# Shaping a minibinder against PevD1

The target is the effector protein PevD1.

Target sequence: MQFTLAAAAALFGASALAAPASPGSTGAPPDPNMYENIDIADFNVRKGEDGTIKYVNFKLSGDDADGLLCEAQNPGLPSNVITCGESKYRFALSSGKQYEFALSLYHELGLAVGFYGTGEIFTHCRAGGLGDFICQQQNPTTIVIDSLPDAPAEA

Starting binder: QRRNYSFTEEDFKEIERNIKAQVERYREAGMDEASLEERVFKRAMSQFTEEEKKEYKEYLKSKQ

Computed backbone of the complex, before any changes:
């Protein structure tokens, strides 16, 4: 069976049962069954009346970070890839299929080498003044990232 | 340390090697299908910032 190209997040099946990976220090590509659990906390978005995203921020915890601040002013939706502080972690904000917001997360292990994954964040929005809305994360959220390519598209 | 400088010639060569190595790793793991190289390349580019994508694409053009 041959797939058409898709850039969508792959459900490549559950990540393999191997232990969570440490980032590779050798520069070699990670074993395909290695993965990292990324905990997202305090995710929030300020958006204007017209839906324009004015600010996004959250705390990222993973193998090489504990409560790392990730943020961007006027990121767009979808956003470009944005580096979290002075770290090897990056994110992109997008619309979710089920929830309003999704995060793509990247952990650079070497040039063009790293873990990647996407997950949706459940938020509740309230008035934030001046016509803005504040959408805040409601539940603990873990996004699994790995090195596998997206699955081939199903015909 | 976070990279905050332009890619060097050695960086471009490393990117190319790493993409090829990822393809070979996945083939060894049983993902040997016609679209694999394209999917691995797209995934590798997807993690770059817009500035990094631009630098690498310019490098690829300069090789032709």
């Amino acid at each position: 069976m041959q797939f058409t190209l898709a850039a969508a997040a792959a459900l490549f099946g559950a990540s393999a049962l191997a232990a969570p990976a440490s980032p590779g220090s050798t520069g070699a590509p990670p074993d395909p069954n290695m993965y990292e659990n990324i905990d997202i906390a305090d995710f929030n978005v300020r958006k204007g009346e017209d839906g324009t995203i004015k600010y996004v921020n959250f705390k990222l915890s993973g193998d090489d970070a504990d409560g790392l601040l990730c943020e961007a002013q006027n990121p767009g939706l979808p956003s470009n890839v944005i580096t979290c502080g002075e770290s090897k972690y990056r994110f992109a904000l997008s619309s979710g299929k089920q929830y309003e917001f999704a995060l793509s997360l990247y952990h650079e292990l070497g040039l063009a080498v790293g873990f990647y994954g996407t997950g949706e964040i459940f938020t509740h929005c309230r008035a934030g003044g001046l016509g803005d809305f504040i959408c805040q994360q409601q539940n603990p959220t873990t996004i699994v990232i790995d090195s596998l390519p997206d699955a081939p598209a199903e015909a | 340390q976070r990279r905050n400088y332009s890619f060097t010639e050695e960086d471009f060569k490393e990117i190319e090697r790493n993409i090829k190595a990822q393809v070979e790793r996945y083939r060894e793991a049983g993902m040997d299908e016609a679209s694999l190289e394209e999917r691995v390349f797209k995934r590798a580019m997807s993690q770059f910032t817009e500035e990094e994508k631009k630098e690498y694409k310019e490098y690829l053009k300069s090789k032709q």

All structures and effects of edits described here are computed predictions, not measurements.

## Helix 1 and the strand face

The first step edits the binder with A21K/E52K. A21 in helix 1 rests against target P29, and E52 in helix 3 forms a salt bridge with target R90. The pair is predicted to bind more weakly and is dropped. K21 still meets the proline, but K52 has no lasting partner. The lost salt bridge is the likeliest cause, though neither edit is isolated.

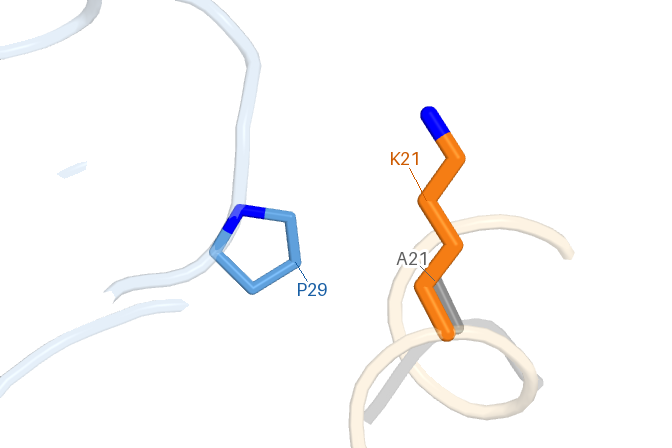
A21K beside target P29, with the old side chain in gray, the new one in orange and target residues in blue. The close-ups each come from a single predicted structure, whose polar contacts are dashed; the description keeps to bonds found in a majority of the models.

Next comes R25Y/Q47M. R25 in helix 1 hydrogen-bonds to the backbone of target P29 and P30 and touches P32. Q47 in helix 2 lies against target Y106 and A112, with its backbone bonded to R90. Predicted affinity increases, making this the best design so far. Y25 sits among target prolines P20, P29 and P32, while M47 keeps the old contacts and adds target E108, V113 and G114. Aromatic rings stack well on prolines, and flexible methionine can spread across a strand surface, so either edit may contribute.

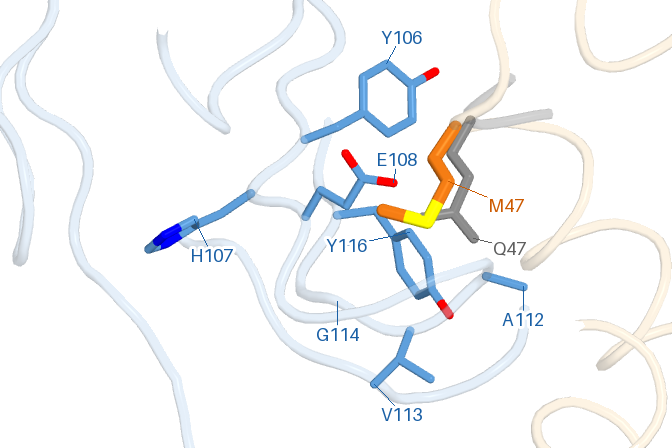
Q47M against target Y106, E108, A112, V113, G114 and Y116.

## The target's C-terminal loop

On that background we have Y26F/E33D/R43K. Y26 hydrogen-bonds to target S147 and touches P149, loop residue E33 has no stable contact, and R43 in helix 2 leans on target Y116 and P149. The trio is predicted to bind more tightly and is carried forward. F26 lies against target L148 and P149, D33 grazes target P152, and K43 forms a salt bridge with target D150. That charge pair is an appealing explanation, but it cannot be separated from the other edits.

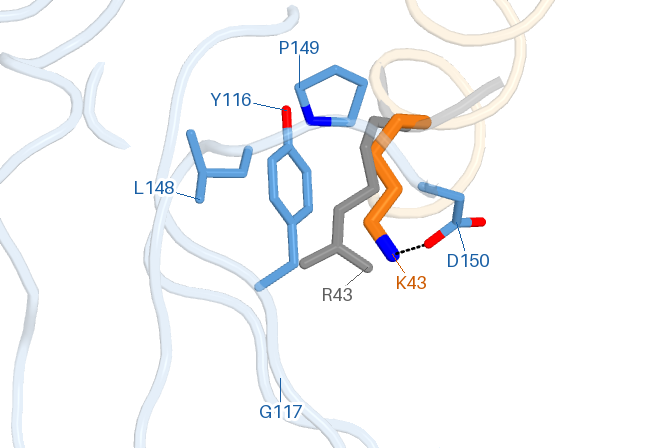
R43K near target Y116, P149 and D150.

I15L/K43D alters that lysine along with I15, which contacts target L111. Predicted affinity is lower, so neither edit stays. L15 only brushes target L111 and A112. D43 makes hydrogen bonds to target Y116 and the D150 backbone, but puts one carboxylate beside another. Trading attraction for repulsion probably costs something, as may the looser fit at 15.

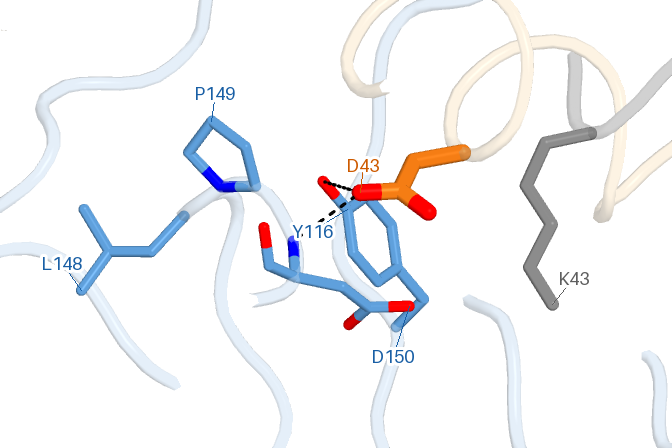
K43D with target Y116, L148, P149 and D150.

## The central patch and its flanks

In R2E/A44N/M47L, two edits fall on light contacts: R2 with target E86, and A44 with target A112. M47 covers target Y106, A112, V113, G114 and Y116. This design is predicted to bind far worse and is set aside. L47 keeps all of methionine's partners, E2 loses touch with the target, and N44 presses on target A112, which binder F48 no longer reaches. A larger polar group at 44 may crowd this nonpolar spot.

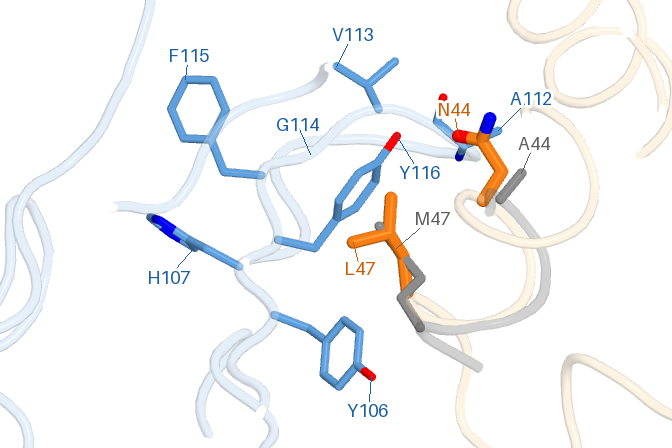
M47L and A44N over target Y106, A112, V113, G114 and Y116.

E14I replaces a helix 1 glutamate lying against target L111. Predicted affinity is essentially unchanged, and E14 stays. Isoleucine touches the same leucine, suggesting that this contact needs no charge and gains little from extra hydrophobicity.

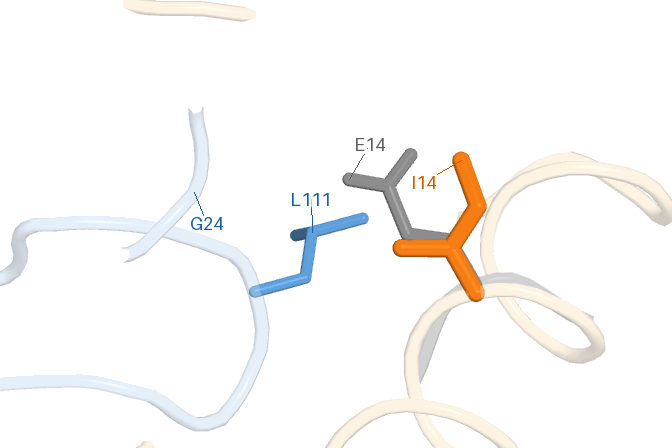
E14I near target G24 and L111.

V40A shortens a helix 2 side chain that meets target P149. The edit is expected to hurt and is not kept. Alanine makes no persistent contact, so the reach of valine's two methyl groups seems to matter.

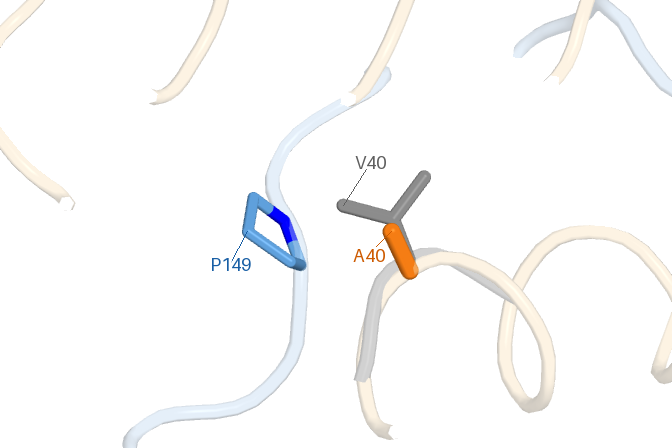
V40A opposite target P149.

M47L now appears alone, on the patch around target Y106 and Y116. It is predicted to bind about equally well, and the best design so far keeps methionine. Leucine preserves the packing and the backbone bond to target R90, so either side chain apparently serves. This points to R2E, A44N or the combination as the source of the earlier large loss.

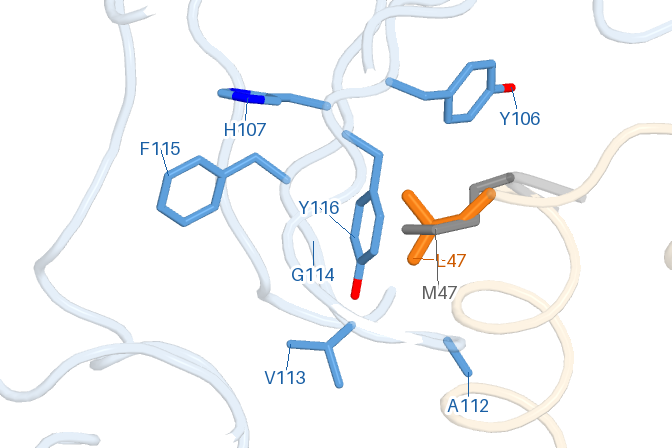
M47L facing target Y106, A112, V113, G114 and Y116.

## Helix 1 along the target's L111 loop

The next step is N18L/A29I. N18 hydrogen-bonds to the backbone of target G27 and L111 and touches V113, while A29 just skims target T4. Predicted affinity decreases sharply, and both edits are discarded. L18 keeps the same neighbors without the hydrogen bonds, and I29 reaches target P32. Covering backbone polar groups with a side chain that cannot bond to them is a plausible penalty, though the added bulk at 29 could also be involved.

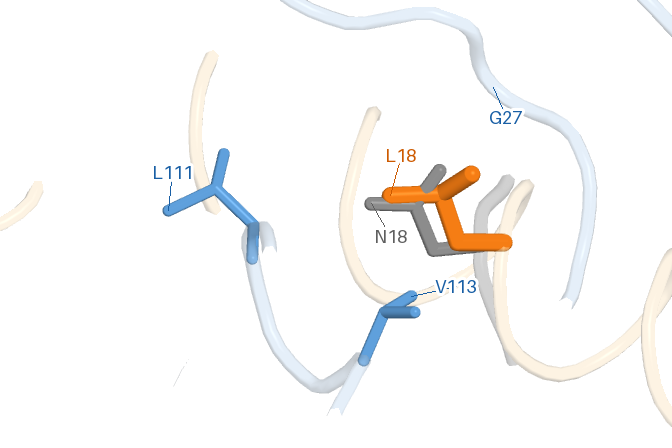
N18L near target G27, L111 and V113, with the old binder superposed on the new pose.

R3M/N18Q/Y25A changes the same asparagine, together with R3, which has no regular partner, and Y25, which rests on target P29 and P32. Predicted binding is about the same, so the edits are not adopted. Q18 bonds to the backbone of target L111 and A112, consistent with an amide being useful here. A25 retains only target P29, and M3 finds target E86. Gains and losses may be cancelling, so the tyrosine is not shown to be dispensable.

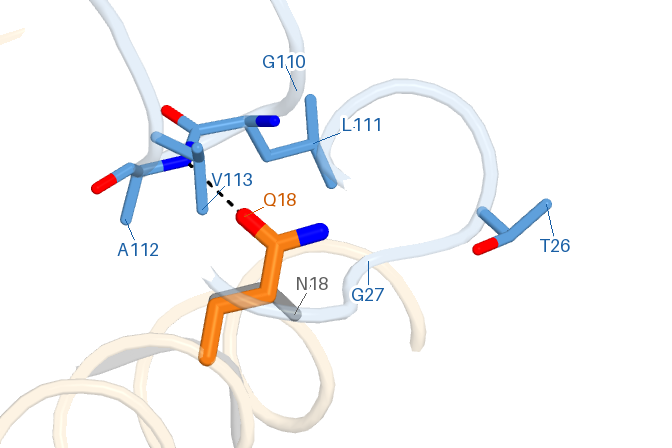
N18Q among target G27, L111, A112 and V113.

D11Y/E14N/A44S replaces two acids that lie against target L111 and the alanine that grazes target A112. The set is predicted to bind more weakly and is left behind. Y11 still meets the leucine, N14 hardly does, and S44 gains a hydrogen bond to the target A112 backbone. The contacts single out no cause, although both designs with a polar residue at 44 have fared worse.

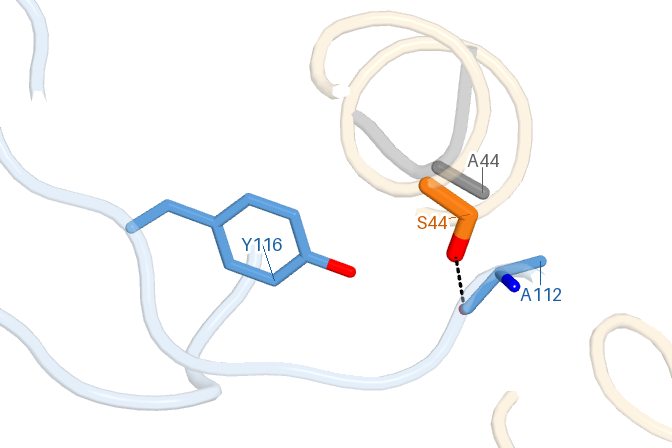
A44S beside target A112 and Y116.

## Around the rim

In R3H/R39E, R3 again starts without a fixed contact, whereas R39 in helix 2 bonds to the backbone of target D150 and lies along A151 and P152. Predicted affinity is lower, and both arginines stay. H3 remains unengaged, while E39 loses those contacts and brings a negative charge near target D150. As with K43D, the target's acidic tail appears to disfavor another acid.

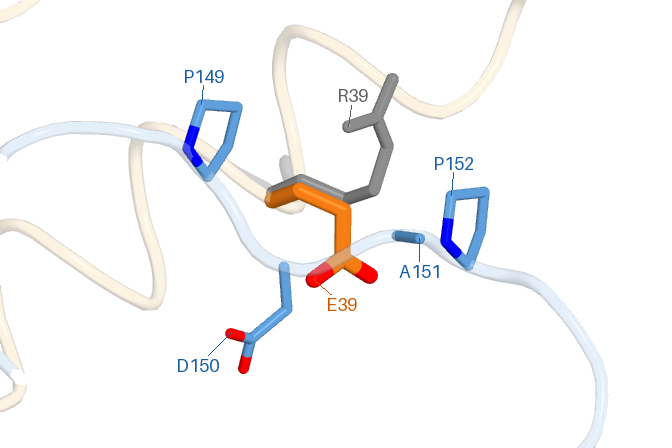
R39E alongside target P149, D150, A151 and P152.

S46L enlarges a helix 2 residue in glancing contact with target V81 and Y106. It is predicted to bind worse, so serine remains. Leucine engages those residues no more closely, binder M47 loses target A112, and binder R2 comes near the like-charged target R90. The extra bulk may nudge the binder out of position.

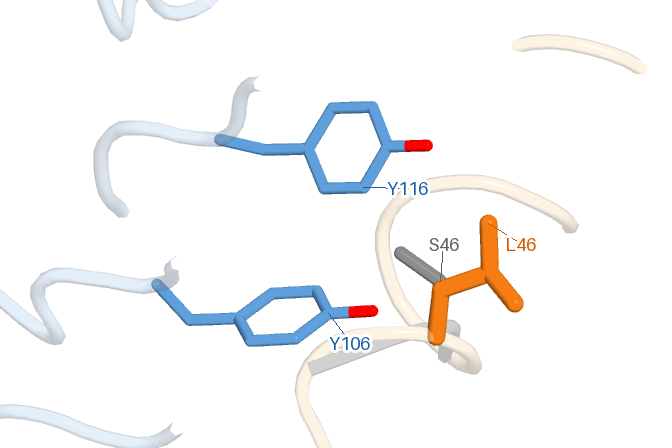
S46L near target Y106 and Y116.

D11I changes only the aspartate beside target L111. The edit is expected to hurt and is dropped. I11 keeps that contact, although binder M47 loses target G114. Local packing does not explain the result, but together with the D11Y design it suggests that a small or acidic residue suits this position.

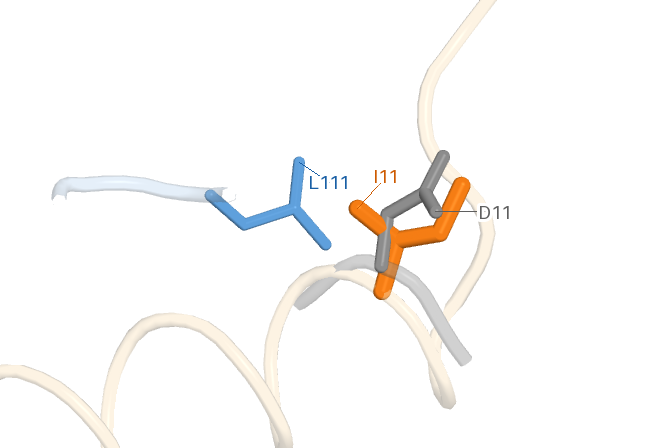
D11I next to target L111.

F26L/V40L/S46P follows. F26 rests on target L148 and P149, V40 shares that proline, and S46 lightly meets target V81 and Y106. The design is predicted to bind far more weakly and is rejected. No reliable bound arrangement emerges, leaving no new contacts to interpret. Proline may disrupt helix 2, and the two leucines may spoil the fit around target P149, but both ideas are conjecture.

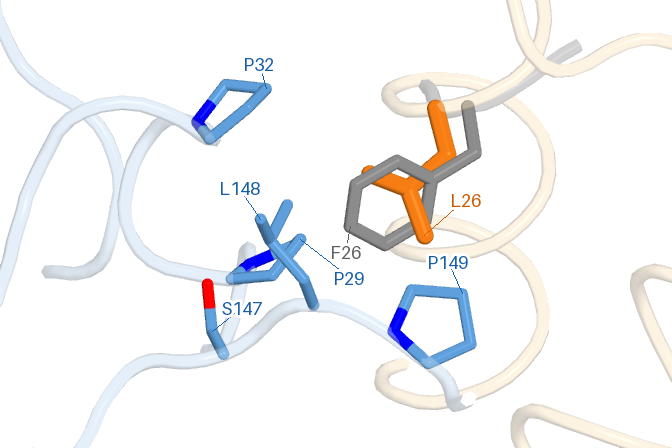
F26L with target P29, P32, S147, L148 and P149.

E50D shortens a helix 3 side chain that touches target N80. Predicted affinity is higher, and the edit is kept. D50 holds the contact and adds a hydrogen bond from its own backbone to target N80. Binder E51 now bonds to that asparagine too, and binder T49 meets target V81. Since the charge is unchanged, the shorter side chain probably lets this corner settle closer.

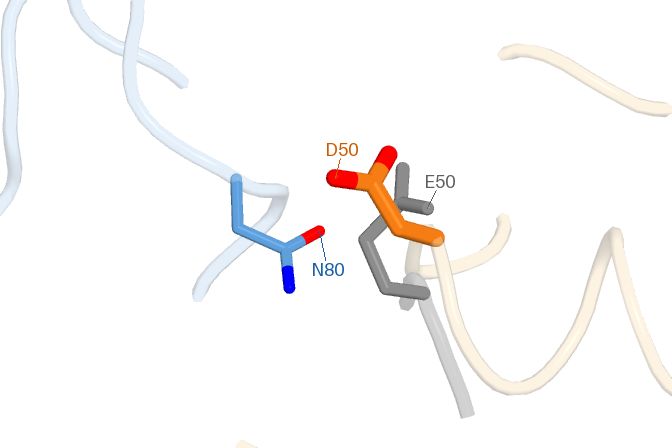
E50D at target N80.

## The whole interface

The best design overall carries R25Y/Y26F/E33D/R43K/Q47M/E50D and is predicted to bind far more tightly than the starting binder, with a confidently modelled interface.

Final binder: QRRNYSFTEEDFKEIERNIKAQVEYFREAGMDDASLEERVFKKAMSMFTDEEKKEYKEYLKSKQ

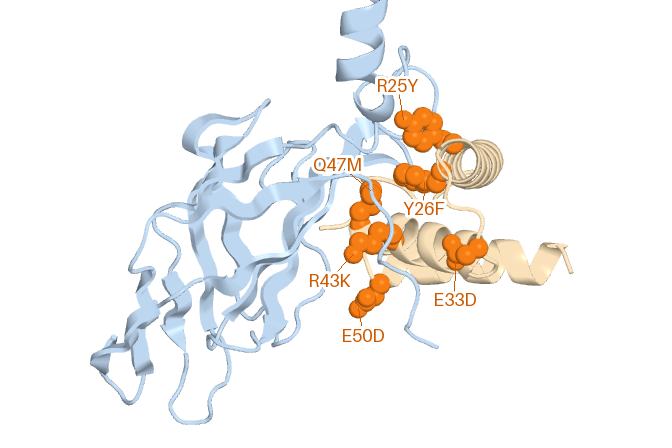
The final complex, with the target in pale blue, the binder in pale orange and side chains that differ from the start as orange spheres.

The predictions favor a binder that covers PevD1's nonpolar patches with well-fitted side chains. Methionine or leucine at binder position 47 suits the strand face around target Y106 and Y116. Aromatics at 25 and 26 fit the target's proline-rich loops, though neither was tested alone, and valine at 40 reaches target P149 where alanine cannot.

Around that core, the favored designs keep specific polar partners: an amide at 18 for the backbone of the target's L111 loop, positive residues at 39 and 43 near target D150, aspartate at 50 beside target N80, and glutamate at 52 opposite target R90. Except for position 50, these preferences are inferred from combined edits.

The predictions argue against acids facing target D150, lysine facing target R90, and bulky hydrophobic replacements at binder positions 11 and 46. More tentatively, they favor leaving alanine at 44 and keeping proline out of helix 2.